# Nanobody variants against a bacterial core-binding domain protein

The target was a bacterial core-binding (CB) domain-containing protein, possibly a single domain of it. The site comprised a helix near the N-terminus, the end of a later helix and several loops.

Target sequence: MKRFESFLAPLMEEFLTYRESQGYVLKNYKAKLQRFDDYLVENGKDSGLLDSAFFLEMRTNLKMEPVSVNITLSAVRNFFQFLVRRGYYQSNPFEMFHQ

Starting nanobody (VHH) sequence: QVQLQESGGGLVQAGGSLRLSCAASGSVSNIILMGWYRQAPGKLRELVAAISRSGHTTYADSVKGRFTISRDNAKNTVYLQMNSLKAEDTAVYYCNAKRSGGGEFDSYWGQGTQVTVSS

The two are predicted to dock like this:
């Protein structure tokens, strides 16, 4: 089973633990976050600004079907909402995104 | 402004153990991640282990089962217990802290501590 490897990996684990404690099934969300984690590693992203421009670029660079890209972005949006609610991040970079 | 002070590196025989420590000082509020990276000569710096403010951890596959990261939040200190050391673990080990502020993850690095594993 592949594990998260990016600098955000511990926070992704925390998010999934939280969702499981609320009764959510994790498998689909973990798979979508894994795509984001792989993207961070492949592009050497280790710190800095993860803003709307970064995620717009990621959207164009993900090599998958458009529906799968949108589902992946939705999972990442929810992850960043969790980070903001827990005080790990200041604002959700997906506030300006439209699906 | 976060300052990181590493300690605990050195020379050890293969199969042996070392414990690294990293104490953070300065603007330590909102440190959300701490961890260890390593860099061997001629290689890129790689993540070894990281721990979140809440205690969630991640490990590189090459060290899983042998290394354990832990933290003492009261001292703003993280530890890396390295067991069953191999020659491949020889590297400079860098402490890293990520602070959340201003809409980004700010990274802070220690100066590094050498770990050398002899056969």

All structures, and the consequences of every edit, were predicted computationally rather than measured. Numbering is sequential along each chain and follows no antibody scheme. Each step edited the binder, starting from the best design so far, the incumbent.

## 1. S100L

S100L replaced a CDR3 serine that hydrogen-bonded to the backbone of target Y88. According to the prediction, the variant bound about as well as the incumbent, which was kept. L100 lay against target Y88 and Y89, so nonpolar contact may have offset the lost bond.

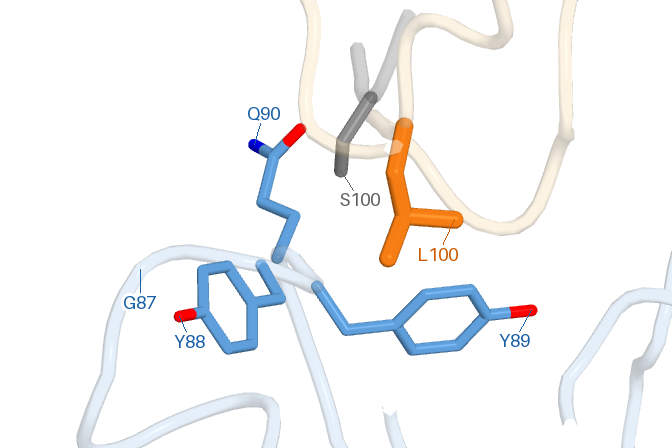
S100L beside target Y88 and Y89, with the old side chain in gray, the new one in orange and target residues in blue. Throughout, dashed lines are the polar contacts of just the one model drawn; the discussion ignores those that don't recur across predictions.

## 2. I32M and L33M

In CDR1, I32 touched target Y88, and L33 touched target F7, P10 and L11. Modeling suggested that, upon I32M and L33M, the binder lost affinity, and the pair was dropped. The variant could not be placed reliably. Flexible methionines may have fitted this nonpolar surface less well than branched side chains.

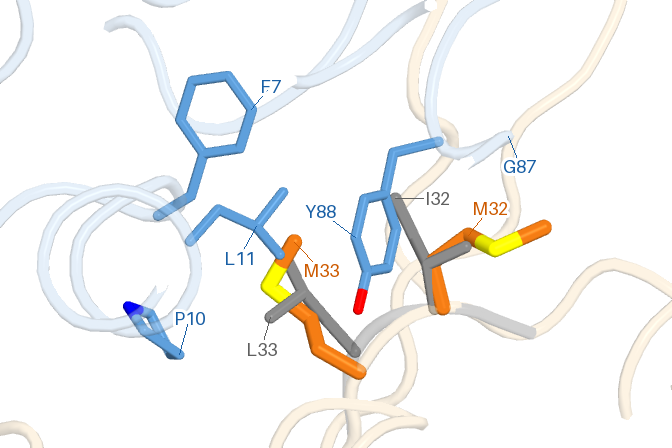
I32M and L33M with target F7, P10, L11 and Y88.

## 3. R53N and E104P

R53 in CDR2 contacted target Y88 and bonded to the backbone of target R86, while E104 in CDR3 rested on target G48 and L49. Carrying R53N and E104P, the binder was probably about as strong as the incumbent, which stayed. N53 made no lasting contact, and P104 kept only target L49. Binder F105 lost its backbone bond to target G48, while binder S100 shifted its bond to target G87 and packed against Y88. Neither original side chain appeared essential.

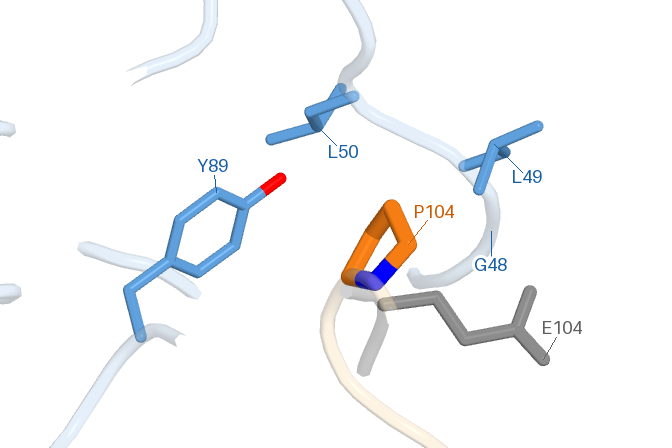
E104P with target G48, L49, L50 and Y89.

## 4. G103N

G103N added a side chain to a CDR3 residue whose backbone bonded to target Y89. The variant was predicted to bind better and became the incumbent. N103 kept that bond, packed against Y89 and hydrogen-bonded to the backbone and side chain of target S91. Binder G102 gained a backbone bond to target Q90, although binder R53 lost its bond to target R86. An amide can both donate and accept hydrogen bonds, which probably suited this target loop.

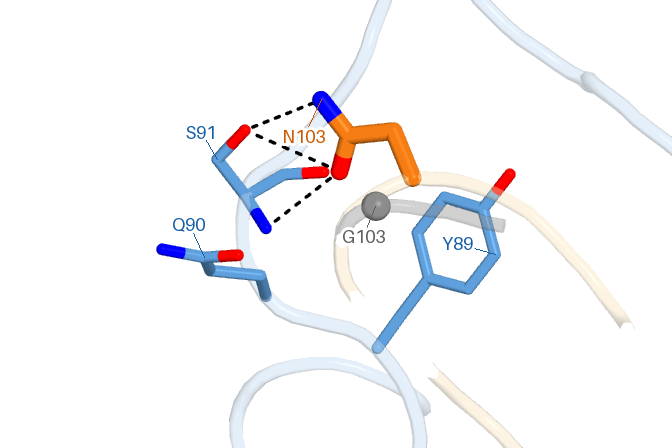
G103N with target Y89, Q90 and S91.

## 5. S54G and F105H

S54 in CDR2 bonded to target E14. F105 in CDR3 sat among target F7, L8, L11, L50 and Y89, with a backbone bond to target G48. Upon S54G and F105H, modeled affinity fell sharply, and both edits were discarded. No dependable pose emerged. Removing a hydroxyl and putting a polar ring in a hydrophobic pocket could each have contributed.

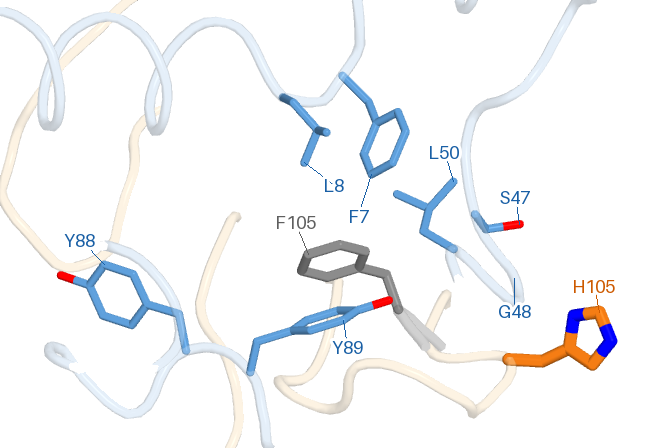
F105H, laid onto the earlier design's pose, with target F7, L8, L50 and Y89.

## 6. S54N and H56F

In CDR2, S54 bonded to target E14, and H56 lay against target E13 and E14. With S54N and H56F, the binder was probably stronger than the incumbent, and both edits were carried forward. N54 bonded to target E14 and Y88, F56 extended the packing to target T17, and binder R53 regained its bond to target R86. Bridging two target segments and covering more of the helix may both have helped.

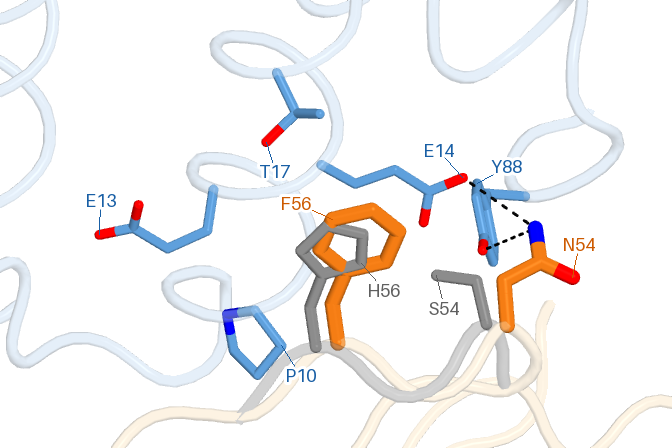
S54N and H56F with target E13, E14, T17 and Y88.

## 7. L33I and G101R

L33I altered a residue touching target F7, P10 and L11, and G101R altered a CDR3 residue with no stable contact. According to the prediction, the variant bound far better, and it became the incumbent. I33 touched target P10 and L11, while R101 found no steady partner. Binder S52 gained a hydrogen bond to target E14 and binder N54 packed against it, but binder F56 left target E13. These modest shifts did not explain the size of the gain or show which edit caused it.

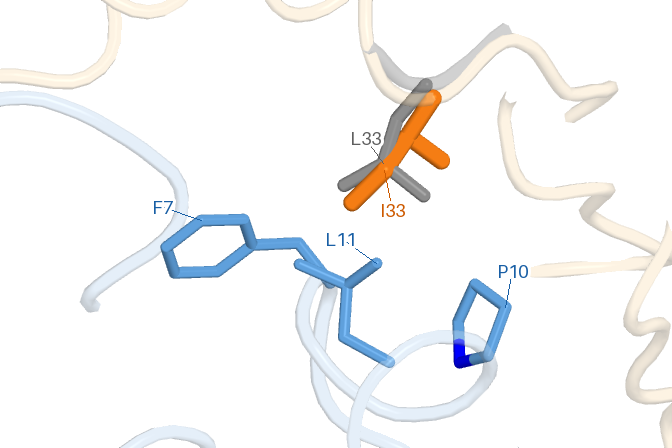
L33I with target F7, P10 and L11.

## 8. F105K

F105K replaced the ring lodged among target F7, L8, L50 and Y89. Modeling suggested a large loss of affinity, so the incumbent stood. The variant had no reliable placement. This single edit showed the importance of F105, probably because lysine both removed aromatic packing and brought a charge to a nonpolar pocket.

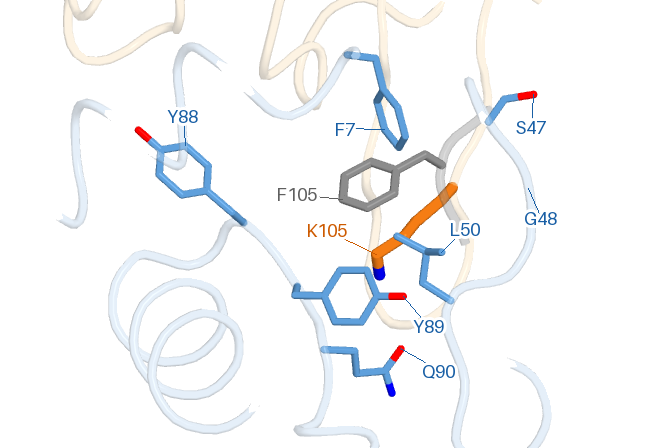
F105K, laid onto the earlier design's pose, with target F7, G48, L50 and Y89.

## 9. I33Y and S52K

I33 contacted target P10 and L11, and S52 in CDR2 bonded to target E14. Carrying I33Y and S52K, the binder was probably far weaker, and neither edit was kept. Its position on the target was uncertain. Lysine could in principle pair with E14, but either larger side chain may have crowded the target helix.

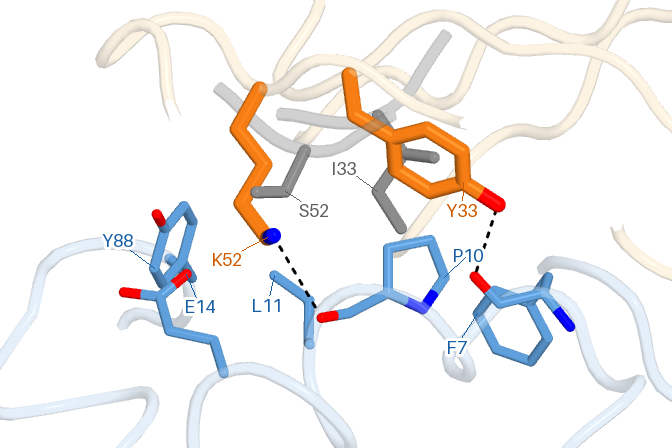
I33Y and S52K with target F7, P10, L11 and E14.

## 10. A50V

A50V enlarged a CDR2 residue resting on target P10. The variant was predicted to bind worse than the incumbent and was set aside. V50 still touched P10, and binder F56 picked up target P10 and E13. However, binder S52 lost its bond to target E14, and binder T58 lost contact with P10. The extra methyl groups probably disturbed a close fit against the helix.

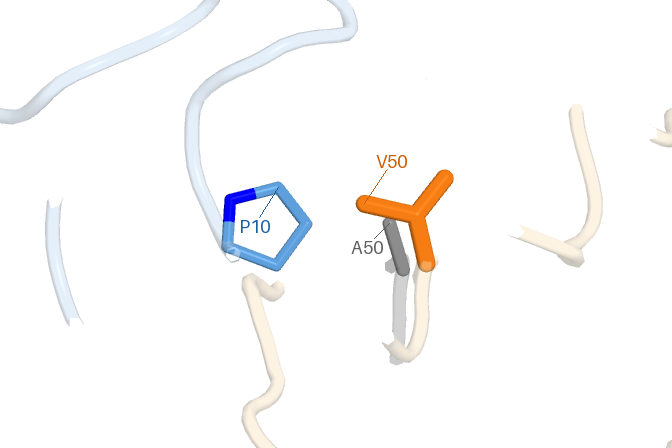
A50V with target P10.

## 11. F56Y and N103G

F56 packed against target E14 and T17, while N103 bonded to target L50, Y89 and S91 and packed against Y89. Modeling suggested that, upon F56Y and N103G, the binder lost affinity, and the incumbent remained. Y56 made the same contacts as F56, whereas G103 retained only the backbone bond to Y89. Together with step 4, this pointed to the missing asparagine, although a cost from tyrosine was not excluded.

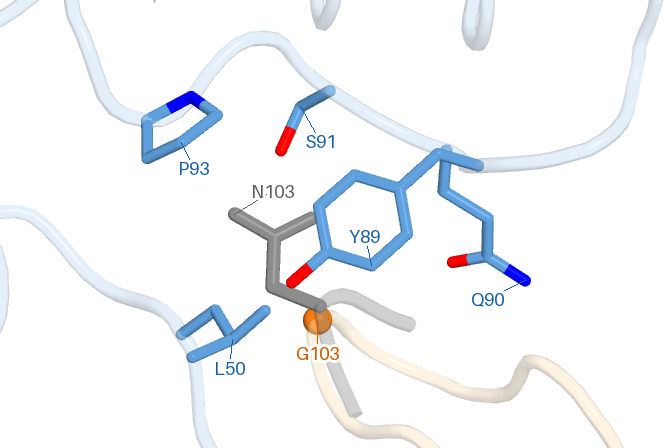
N103G with target L50, Y89 and S91.

## 12. I32V and R53Y

Binder I32 and R53 both leaned on target Y88. Carrying I32V and R53Y, the binder was probably stronger, and it became the incumbent. Both new residues still touched Y88. Binder I33 gained target F7 and L8, and binder S52 gained target P10. A smaller aliphatic residue paired with an aromatic ring may have let the loops settle closer, but the two effects were not separated.

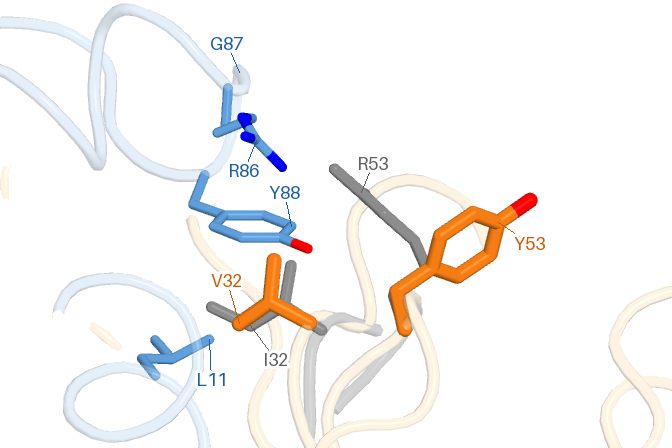
I32V and R53Y with target L11, R86 and Y88.

## 13. Y53M and N54W

Y53M replaced a ring lying against target Y88, and N54W replaced an amide bonded to target E14 and Y88. According to the prediction, the variant bound worse, and it was not retained. M53 still touched Y88. W54 contacted target E14, R86 and Y88 but bonded only to Y88. Binder I33 lost target L8, and binder G102 lost a bond to target Q90. The added bulk apparently did not compensate for the lost hydrogen bonding and altered fit.

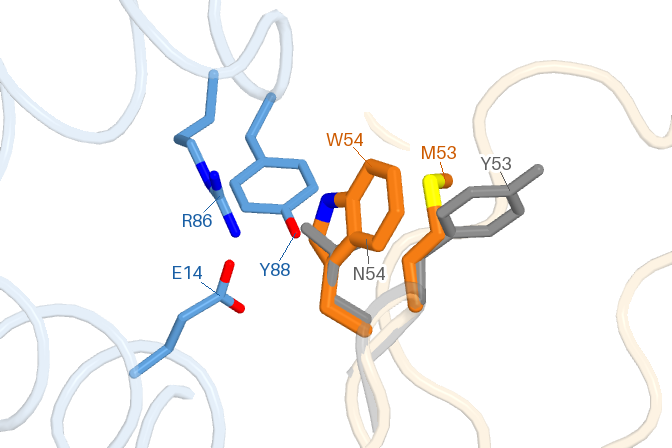
Y53M and N54W with target E14, R86 and Y88.

## 14. S100G

S100G removed the side chain bonded to the backbone of target Y88. Modeled affinity fell, and serine was kept. G100 only grazed Y88, and binder G102 lost a bond to target Q90. Because leucine had been tolerated in step 1, the likely cause was lost side-chain contact or a more flexible CDR3, rather than a strict need for the hydroxyl.

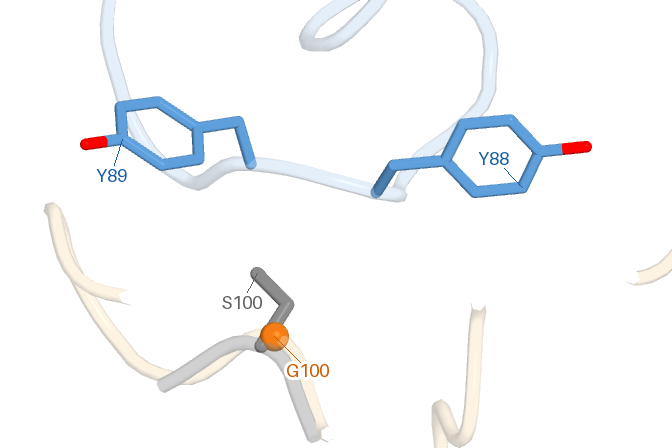
S100G with target Y88 and Y89.

## 15. F56R and T57I

In CDR2, F56 covered target E14 and T17, while T57 only brushed target E13. With F56R and T57I, the binder was probably far weaker than the incumbent, which stayed. R56 lay against target E13 and E14 without forming a salt bridge, and I57 had no persistent contact. Binder I33 lost target F7 and L8, and binder S52 lost target P10. Either edit may have loosened the packing along the helix, despite the complementary charge.

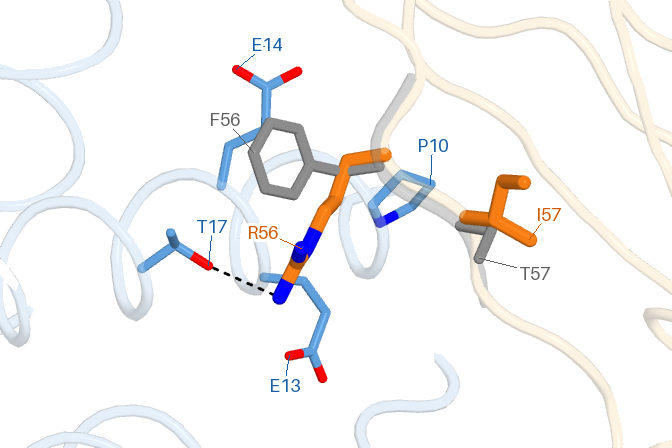
F56R and T57I with target P10, E13, E14 and T17.

## 16. I33L and F105Y

I33 touched target F7, L8 and L11, and F105 occupied the pocket of target F7, L8, L50 and Y89. Modeling suggested that, upon I33L and F105Y, the binder lost much of its affinity, and the pair was dropped. No trustworthy pose was obtained. Earlier designs had docked with L33, so burial of the tyrosine hydroxyl was a plausible cause, although undoing part of step 7 may also have mattered.

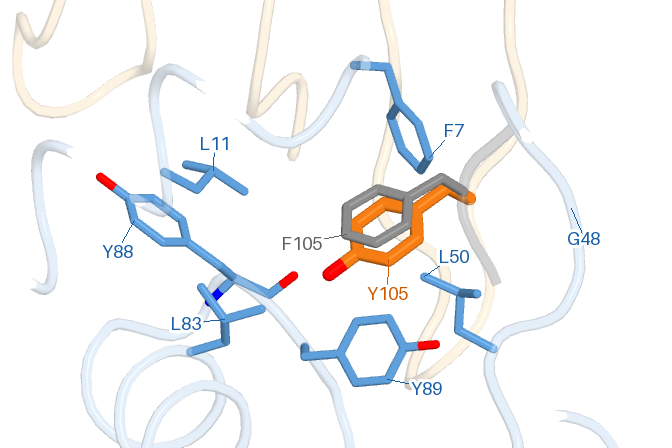
F105Y, laid onto the earlier design's pose, with target F7, L11, L50 and Y89.

## The best design and what the predictions favored

The incumbent from step 12 ranked highest and was predicted to bind far better than the start, with a confidently modeled interface. It carried I32V, L33I, R53Y, S54N, H56F, G101R and G103N.

Final sequence: QVQLQESGGGLVQAGGSLRLSCAASGSVSNIVIMGWYRQAPGKLRELVAAISYNGFTTYADSVKGRFTISRDNAKNTVYLQMNSLKAEDTAVYYCNAKRSRGNEFDSYWGQGTQVTVSS

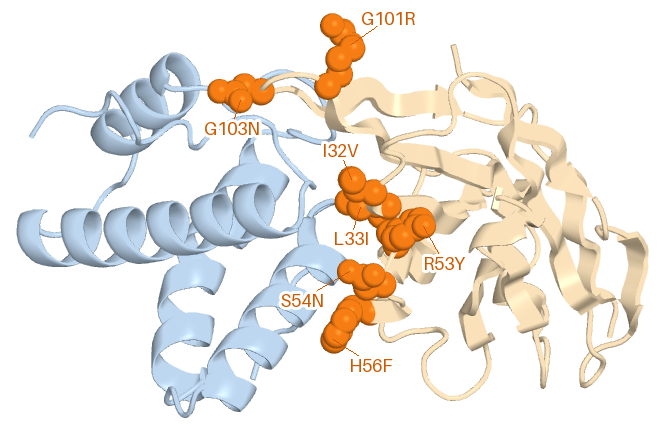
The final complex, with the target in pale blue, the binder in pale orange and side chains that differ from the start as orange spheres.

The predictions favored a hydrophobic center, with binder F105 among target F7, L8, L50 and Y89, and branched aliphatic residues at binder positions 32 and 33 facing target Y88 and the F7, L8 and L11 patch, respectively. Along the target helix, they favored a small residue at binder position 50, compact hydrogen-bonding residues at 52 and 54 for target E14, and an aromatic ring at 56. In CDR3, they favored asparagine at 103 for target Y89 and S91, and a side chain at 100 able to reach target Y88. Binder Y53 and R101 belonged to the best design, but these and several other preferences rested on paired edits.

The predictions disfavored a charge at binder position 105, extra bulk at 50, and glycine at 100 or 103. In paired edits, they also disfavored polar rings at 105, large side chains at 33, 52 and 54, and arginine at 56.